# An antibody Fv against steroid Delta-isomerase

The starting design is an antibody Fv that sits across a helix and a neighboring strand-turn-strand segment of steroid Delta-isomerase from Pseudomonadota. Every structure and every effect on binding described here is computed from a model of the interface, and none is measured.

Target sequence: MSAQTPERLCTLFTECFGAGDLDALVALYEDQAVLLPQPGHMARGRVAIRASLAAFLAMKGSFRMSPPRVIQGDGIALLFADWTLDAVGPDGSSINLAGQTTDVARRQPDGRWLYAIDSPFGVAGIG

Starting design: VH: QVQLVQSGAEVKKPGSSVKVSCKASGGTFGVYPVSWVRQAPGQGLEYLGYILALLGVKRYNQKFKGRVTITADKSTSTAYMELSSLRSEDTAVYYCAREDPDEETDEKKDYWGQGTMVTVSS VL: DVVMTQSPLSLPVTLGQPASISCRSSQSLLISNGKTYLYWFQQRPGQSPRRLIYKVSDRYSGVPDRFSGSGSGTDFTLKISRVEAEDVGVYYCMQLLNGRSTFGQGTKLEIK

Folding the sequences together gives this model.
Amino acid sequence: MSAQTPERLCTLFTECFGAGDLDALVALYEDQAVLLPQPGHMARGRVAIRASLAAFLAMKGSFRMSPPRVIQGDGIALLFADWTLDAVGPDGSSINLAGQTTDVARRQPDGRWLYAIDSPFGVAGIG
Amino acid sequence: QVQLVQSGAEVKKPGSSVKVSCKASGGTFGVYPVSWVRQAPGQGLEYLGYILALLGVKRYNQKFKGRVTITADKSTSTAYMELSSLRSEDTAVYYCAREDPDEETDEKKDYWGQGTMVTVSS
Amino acid sequence: DVVMTQSPLSLPVTLGQPASISCRSSQSLLISNGKTYLYWFQQRPGQSPRRLIYKVSDRYSGVPDRFSGSGSGTDFTLKISRVEAEDVGVYYCMQLLNGRSTFGQGTKLEIK
């Protein structure tokens, strides 16, 4: 499946995350994309992004994301969405992560959209 | 094959701190939680806390809140447990442990460090 | 805190015979998601602990199928269908409720 609109990219992310499909999740990112998996930390490129996404998936939590608000330019889009991830840690404690993601998506030469920048905690994730 | 190698035994005075390291080799560091457990001589096991390094998630057993700090260094694939304000009853073997999914089955793989003896005496 | 009580505390067993270890919690371990986070650990003499069973009955990778876990609510059992020499050691149950894990006192399994 590929995203033909920026909004579809967010839908695909949620579906792939719910399915635990790490390969499909990584495929939603550009080769040189960046993901900020926690404040002050940057994962650059698909290898590092894969490790961060694997950590999120390993929590086996309930992930939800709102429909995105989109500002679309020519071949590029800003995406804003609220998300939650609720899980139980190895000690039985609750883990409740949440944020407002600020993402940049880019249209590829073949017409599909990919994440170029994924900042799950928005401005707060930029250290 | 994941291996967890811990730092060597330590002898400490009451009131001081100890920092135990747990270096992982093999597998992906920071994706799965690293837990810390201790065992006093002749006694059972006691859970201290855990860290999920890539996401910055950590939790501590409330019994040790304020005295235990768990950290990790991705560049060296090493997790750390520091226990402050040491008392004689903190004398124990300290273990790090990790569980990963088995890629070939739906089972979990269990990995333990060799243990670090910490002796607290005057 | 949830108190975990094991019985027996000492379990001499003839090689090749079955063994059974009981673990009782002071309150139900069933949580609202329908799961029970009850673990069994083994510690052989002079070795680090290892995890045998999670979620009452699921074996960790490499744990022989002669080990089985069962139970619900407050009563849990670890069974070894045929004890082997390598099974000598101390066995602990552990619960993960409300962010504070607790272990049972341990059961020392020995060959007669």
């Amino acid at each position: 499946m590929s995203a033909q609109t920026p909004e579809r990219l967010c839908t695909l992310f949620t579906e792939c995350f719910g399915a635990g499909d790490l390969d499909a999740l990584v495929a939603l990112y550009e080769d040189q994309a960046v993901l900020l998996p926690q404040p002050g930390h940057m994962a650059r490129g698909r290898v590092a992004i894969r490790a961060s996404l694997a950590a999120f998936l390993a929590m086996k939590g309930s992930f939800r994301m709102s429909p995105p608000r989109v500002i679309q330019g020519d071949g590029i889009a800003l995406l804003f969405a609220d998300w939650t991830l609720d899980a139980v840690g190895p000690d039985g404690s609750s883990i409740n992560l949440a944020g407002q993601t600020t993402d940049v998506a880019r249209r590829q030469p073949d017409g599909r959209w990919l994440y170029a920048i994924d900042s799950p905690f928005g401005v707060a994730g930029i250290g | 094959q994941v291996q967890l190698v811990q730092s060597g035994a330590e002898v400490k005075k009451p009131g001081s701190s100890v920092k135990v390291s747990c270096k992982a080799s093999g597998g992906t560091f920071g994706v799965y939680p690293v837990s810390w457990v201790r065992q006093a001589p002749g006694q059972g096991l006691e859970y201290l806390g855990y860290i999920l390094a890539l996401l910055g998630v950590k939790r501590y057993n409330q019994k040790f809140k304020g005295r235990v700090t768990i950290t990790a260094d991705k560049s060296t694939s090493t997790a750390y447990m520091e226990l402050s304000s040491l008392r004689s009853e903190d004398t124990a073997v300290y273990y790090c442990a990790r569980e990963d999914p088995d890629e070939e089955t739906d089972e979990k793989k269990d990995y333990w460090g060799q243990g670090t003896m910490v002796t607290v005496s005057s | 805190d949830v108190v975990m009580t094991q019985s027996p505390l000492s379990l001499p067993v003839t090689l090749g015979q079955p063994a059974s270890i009981s673990c009782r919690s002071s309150q139900s371990l069933l949580i609202s998601n329908g799961k029970t986070y009850l673990y069994w650990f083994q510690q052989r003499p002079g070795q680090s602990p290892r995890r045998l069973i999670y979620k009452v009955s699921d074996r960790y990778s490499g744990v022989p199928d002669r080990f089985s876990g069962s139970g619900s609510g407050t009563d849990f059992t670890l069974k070894i269908s045929r004890v082997e020499a390598e099974d000598v050691g101390v066995y602990y149950c552990m619960q993960l409720l409300n962010g504070r894990s607790t272990f049972g006192q341990g059961t020392k399994l020995e060959i007669k």

Binder residues carry H: for the heavy chain or L: for the light chain, and target residues have no prefix. Numbering runs sequentially along each chain and follows no antibody scheme.

On the helix, H:V31 rests against A51 and A54, H:Y32 against A58, H:L52 against M59, and H:L55 against A55 and F56. The backbone of CDR-H2 hydrogen bonds to Q38 in a nearby loop. The turn at P90 and D91 is surrounded by H:P33, H:Y47, H:Y50 and L:L96. On the strands flanking it, L:Y37 meets V88, H:V57 meets I95, and H:R59 hydrogen bonds to the backbone of S94.

Each variant is made from the best design so far, called the reference, and compared with it.

## The CDR3 loops and the helix around A58

H:E104K + L:L96H is predicted to weaken binding greatly. In the starting design, H:E104 has no steady contact with the target, while L:L96 lies against D91. The variant cannot be placed on the target reliably, so there are no new contacts to explain the loss. The charge reversal, the histidine or their combination could be responsible, and neither mutation is kept.

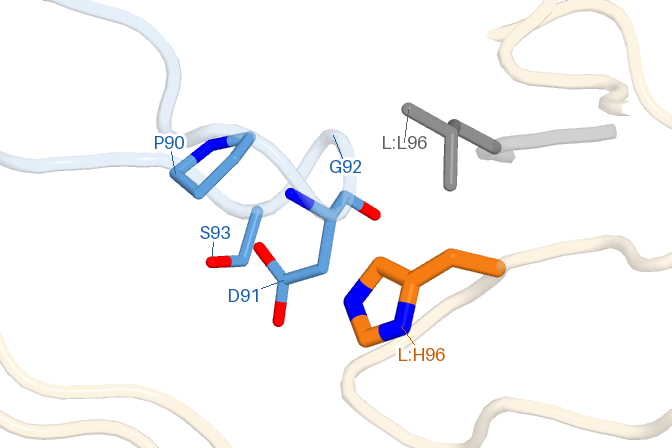
L:L96H beside target P90, D91, G92 and S93, with the old side chain gray, the new one orange and the target residues blue, as in all close-ups. Only one of the repeated predictions is pictured each time, with dashes for its possible hydrogen bonds; the text counts only contacts that most of the models share.

Set against the reference, the H:Y32N variant has worse predicted binding. The tyrosine lies against A58, whereas asparagine makes no lasting contact, probably because it is too short and polar to cover that methyl group. A hydrogen bond appears between H:K74 and target H41, but apparently does not compensate. The tyrosine stays.

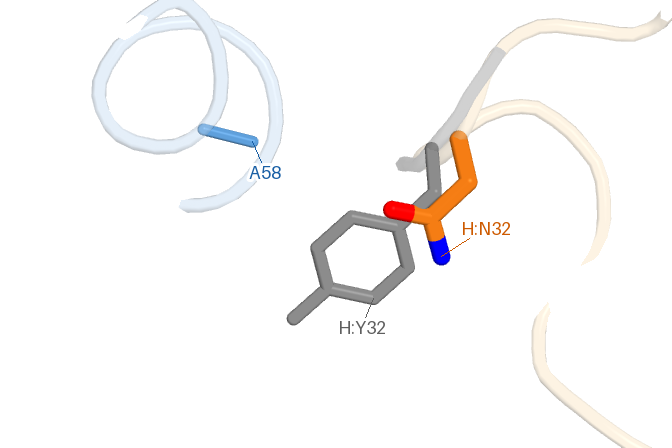
H:Y32N shown with target A58.

The modelled interaction benefits greatly from H:P101V + H:E103L. Neither original residue holds a steady contact. Now H:L103 settles against L22, A54, L57 and A58, H:V101 grazes K60, and H:D106 gains a salt bridge to K60. Leucine suits this nonpolar patch much better than a charged glutamate, and removing the proline may let CDR-H3 adjust, although the two contributions cannot be separated. This variant becomes the reference.

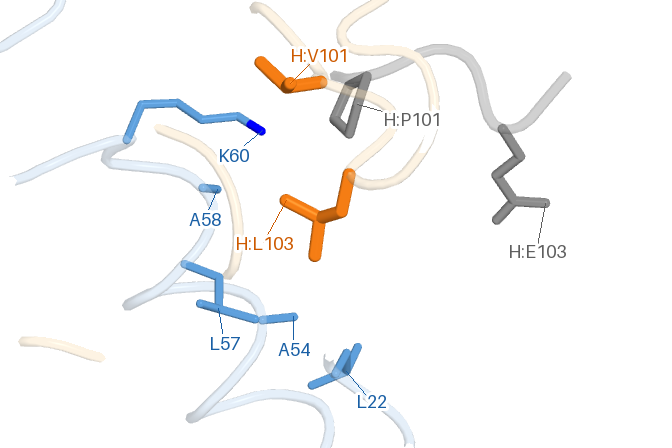
H:P101V + H:E103L with target L22, A54, L57, A58 and K60, the old binder laid onto the new pose.

## CDR-H2 at the P90–D91 turn

H:R59L is expected to weaken binding sharply. Arginine reaches the backbone of S94 and hydrogen bonds to it, while leucine only brushes D91, S93 and S94. An exposed strand backbone offers polar groups that a leucine side chain cannot pair with, which likely accounts for the loss. The arginine is retained.

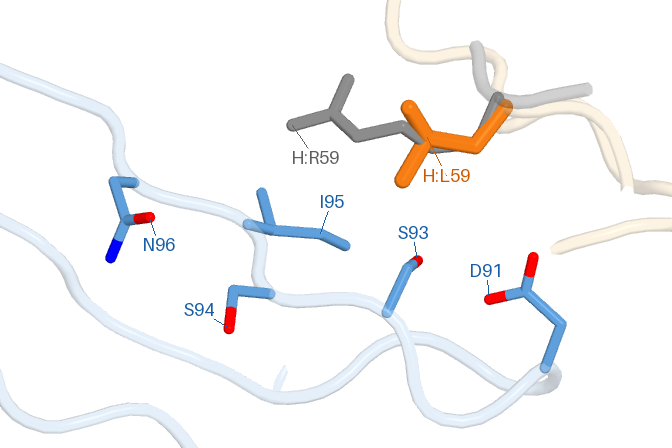
H:R59L near target D91, S93, S94, I95 and N96.

Compared with the reference, the H:Y50Q variant is predicted to bind far worse. The tyrosine lies against P90, D91 and I95, and with glutamine there the model finds no dependable arrangement of the complex. Aromatic rings stack well on proline, so the flat face of H:Y50 may seat the turn in a way that a flexible amide cannot. The mutation is dropped.

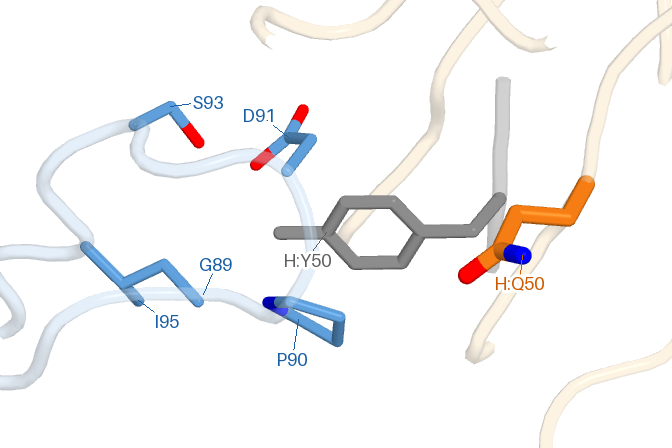
H:Y50Q with target G89, P90, D91, S93 and I95.

The computed interaction suffers badly with H:Y50N + H:D106Q. These mutations remove both the ring against the turn and the negative charge paired with K60, and the variant's position on the target is uncertain. Since replacing H:Y50 alone is already very costly, this result says little about the worth of the salt bridge. The reference stands.

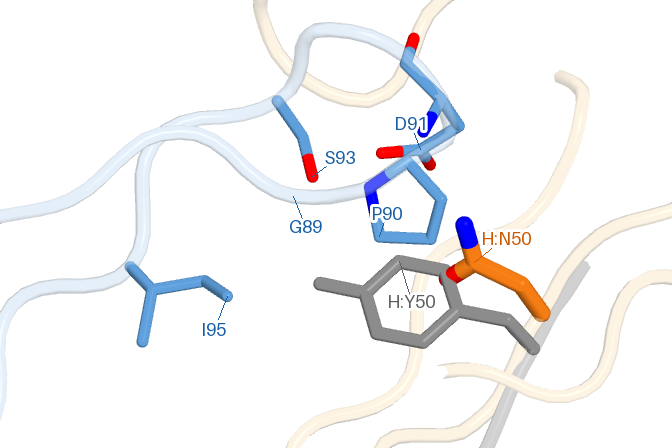
H:Y50N with target G89, P90, D91, S93 and I95, the variant laid onto the reference pose.

## Heavy-chain contacts along the helix

H:Y32R + H:L103I is predicted to weaken binding by a wide margin. H:R32 still lies against A58 and adds a hydrogen bond to its backbone. H:I103, however, loses the leucine's hold on L22, A54, L57 and A58, and the salt bridge from H:D106 to K60 disappears. Isoleucine branches closer to the backbone than leucine and may fit this patch poorly despite being equally nonpolar, though the arginine could also disturb the loop. Neither is kept.

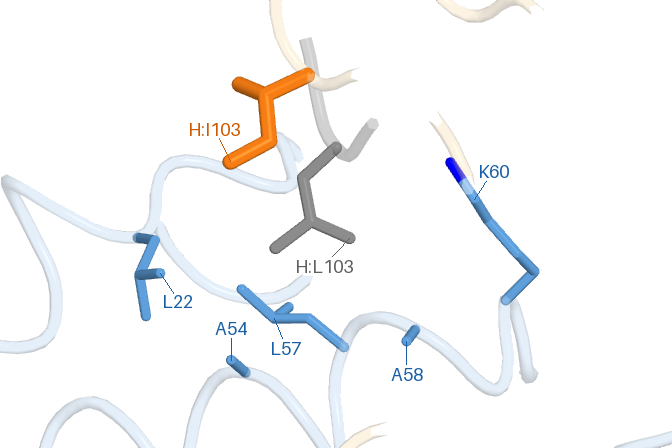
H:L103I with target L22, A54, L57, A58 and K60.

The H:Y50T + H:L55G variant is judged far worse than the reference in modelled binding. It gives up the ring on P90, D91 and I95 together with the leucine on A55 and F56, and no trustworthy pose emerges. Smaller residues plausibly leave gaps at both the turn and the helix, but the share of each is unknown. Both mutations are discarded.

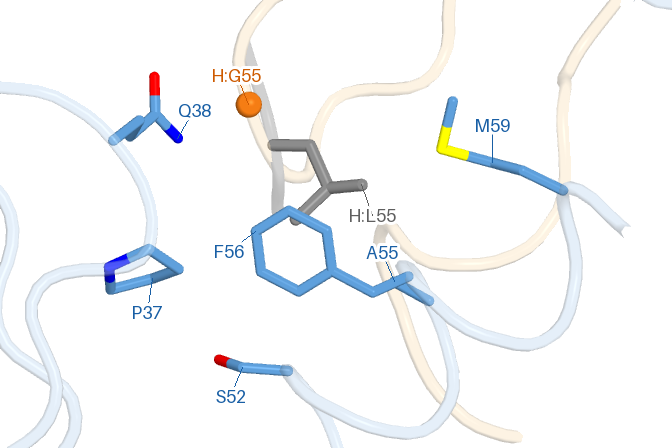
H:L55G with target P37, Q38, S52, A55, F56 and M59, the variant laid onto the reference pose.

## The Q38 loop and the CDR-L3 edge

The predicted interaction suffers with H:A53S + L:G99L. Serine preserves the backbone hydrogen bond to Q38. L:G99 only skims D91, G92 and S93, and the leucine makes firmer contact with S93. These contacts do not explain the decline, and the pair is set aside.

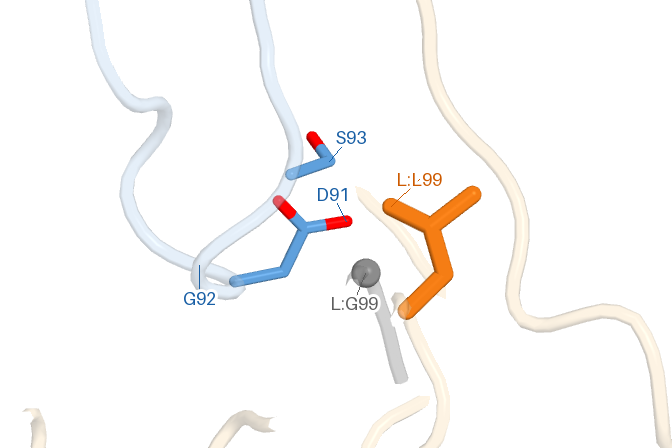
L:G99L beside target D91, G92 and S93.

L:S101N leaves predicted binding about the same. Serine and asparagine each make only glancing contact with D91, so exchanging one small polar side chain for another seems to matter little here. The reference keeps its serine.

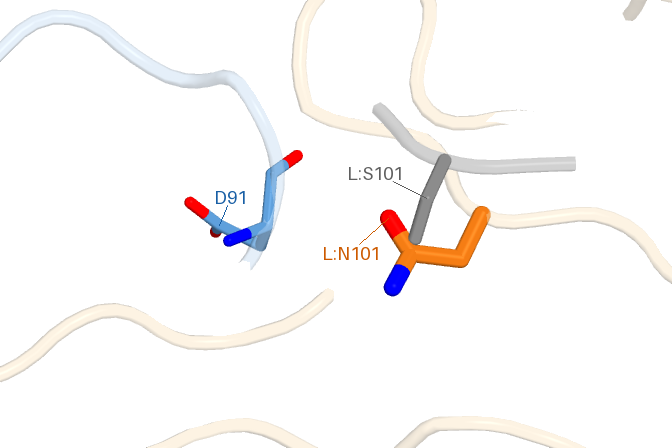
L:S101N shown with target D91.

Weighed against the reference, the L:L96I + L:G99N variant has roughly equivalent computed binding. L:L96 touches P90, D91 and G92, and the isoleucine keeps D91 and G92 but lets go of P90. Asparagine rests on S93, which glycine only skims. A small loss and a small gain may cancel, or both changes may be neutral. Neither is carried forward.

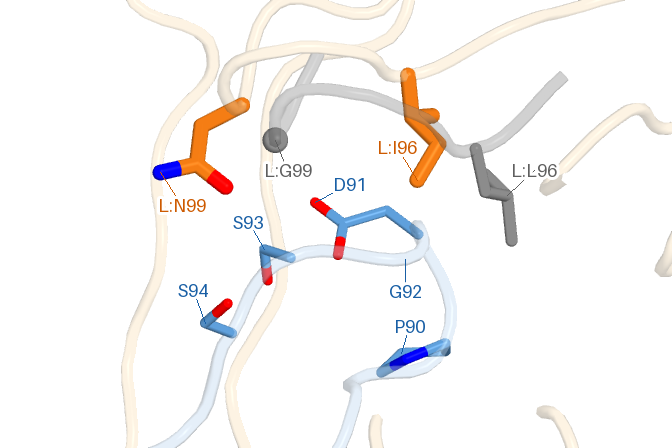
L:L96I + L:G99N along target P90, D91, G92, S93 and S94.

## The strand from G92 to L97

The modelled interaction benefits from H:V57I. Valine contacts I95 and L97, while isoleucine in this structure rests on L97 alone, so the contacts by themselves do not explain the gain. One possibility is that the extra carbon fills the nonpolar space beside the strand more snugly. This variant becomes the reference.

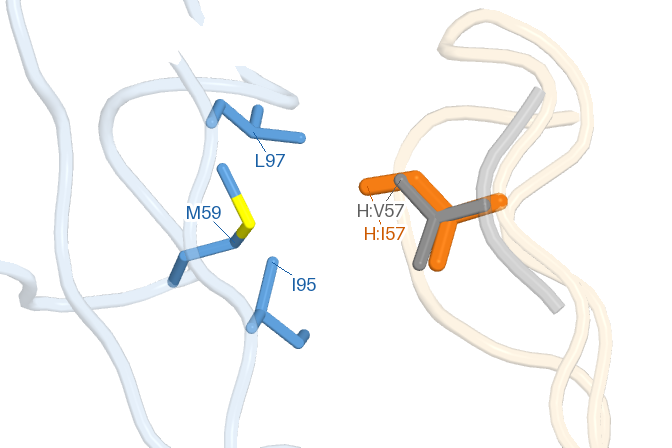
H:V57I with target M59, I95 and L97.

H:L55N is expected to weaken binding severely. Leucine sits against A55, F56 and M59, whereas asparagine ends up beside L97 as the binder shifts. H:Y50 gains a hydrogen bond to S93, and H:L54 gains contact with Q38 and F56, but H:V31 leaves A51 and A54, and H:A53 loses its backbone bond to Q38. This suggests that the hydrophobic leucine holds the heavy chain in register on the helix. It stays in the reference.

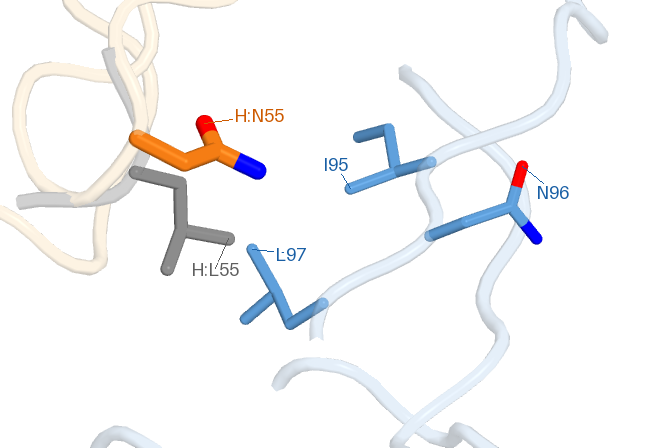
H:L55N with target I95, N96 and L97, the old binder laid onto the new pose.

Next to the reference, the L:I31R + L:L96H variant is predicted to bind better. L:I31 has no steady contact, but arginine reaches the backbone of G92 and hydrogen bonds to it. Histidine keeps the leucine's contacts with D91 and G92 and adds S93. Elsewhere, H:Y50 picks up G89 and I95 and a hydrogen bond to S93, while H:V101 loses contact with A58. Both mutations are carried forward.

Polar side chains plausibly suit this stretch of exposed backbone. Yet L:L96H also belongs to the poorly ranked pair with H:E104K, so its effect may depend on the surrounding sequence, or its partner may drive each result. No variant tests it alone.

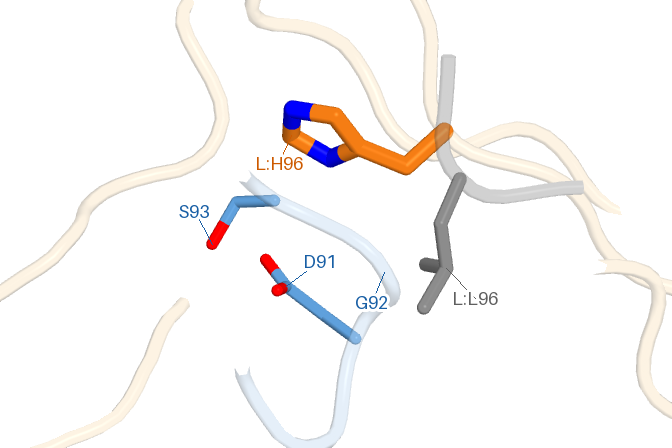
L:L96H with target D91, G92 and S93, the old binder laid onto the new pose.

The computed interaction suffers heavily with H:A53G + H:I57R. In the current reference, H:I57 nestles among M59, I95 and L97, while arginine only grazes S94, I95 and N96. Glycine loses the alanine's backbone bond to Q38. New contacts form from H:L52 to I95, H:L54 to Q38 and H:K74 to target H41, but H:V31 leaves A51 and A54, and H:L54 leaves A51. A charge in a nonpolar site and a looser backbone are both plausible causes. The reference is unchanged.

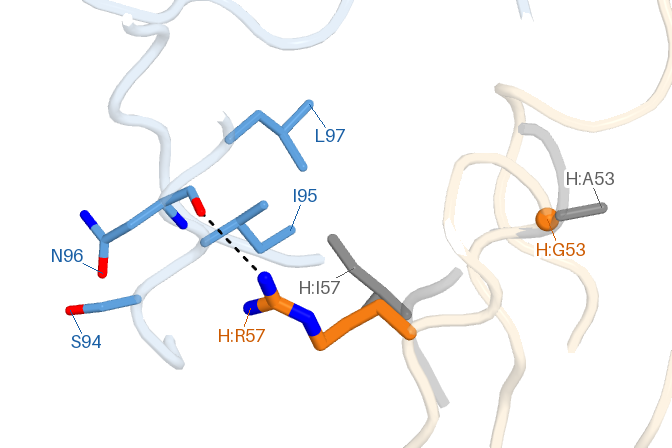
H:A53G + H:I57R with target S94, I95, N96 and L97, the old binder laid onto the new pose.

## The whole interface

The best design of the series carries H:V57I + H:P101V + H:E103L + L:I31R + L:L96H. Its predicted binding is far better than that of the starting design, and its interface is modelled with confidence.

Final design: VH: QVQLVQSGAEVKKPGSSVKVSCKASGGTFGVYPVSWVRQAPGQGLEYLGYILALLGIKRYNQKFKGRVTITADKSTSTAYMELSSLRSEDTAVYYCAREDVDLETDEKKDYWGQGTMVTVSS VL: DVVMTQSPLSLPVTLGQPASISCRSSQSLLRSNGKTYLYWFQQRPGQSPRRLIYKVSDRYSGVPDRFSGSGSGTDFTLKISRVEAEDVGVYYCMQHLNGRSTFGQGTKLEIK

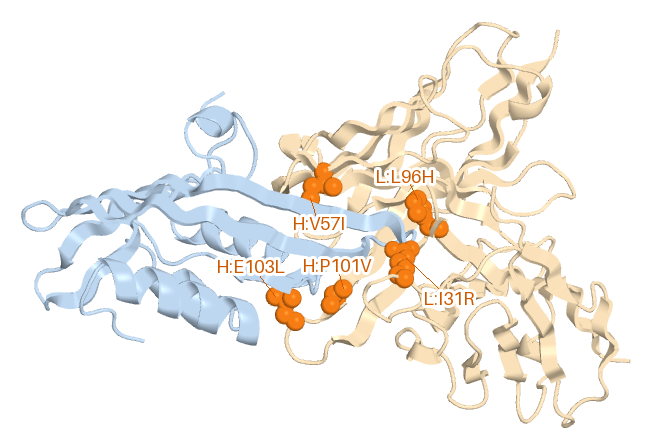
The whole final complex, with the target pale blue, the binder pale orange and the side chains that differ from the start as orange spheres.

The predictions favor a binder that covers the target's nonpolar surfaces with well-fitted hydrophobic side chains: H:L55 on A55 and F56, H:Y32 on A58, and H:I57 among M59, I95 and L97. In CDR-H3 they favor H:V101 together with H:L103, which places the leucine on L22, A54, L57 and A58 and comes with a salt bridge from H:D106 to K60.

At the turn, they favor the aromatic H:Y50 against P90, with hydrogen bond donors reaching the adjacent backbone. H:R59 serves S94, and L:R31 serves G92, though the latter is supported only in combination with L:H96. The best design also preserves backbone bonds from CDR-H2 to Q38. The CDR-L3 edge appears to tolerate some modest substitutions.

The clearest changes to avoid, by these predictions, are amide side chains in place of H:Y32, H:Y50 or H:L55, and a nonpolar leucine in place of H:R59. Evidence from paired mutations also cautions, less directly, against a charge at H:I57, a beta-branched residue at H:L103 and a bulky leucine at L:G99.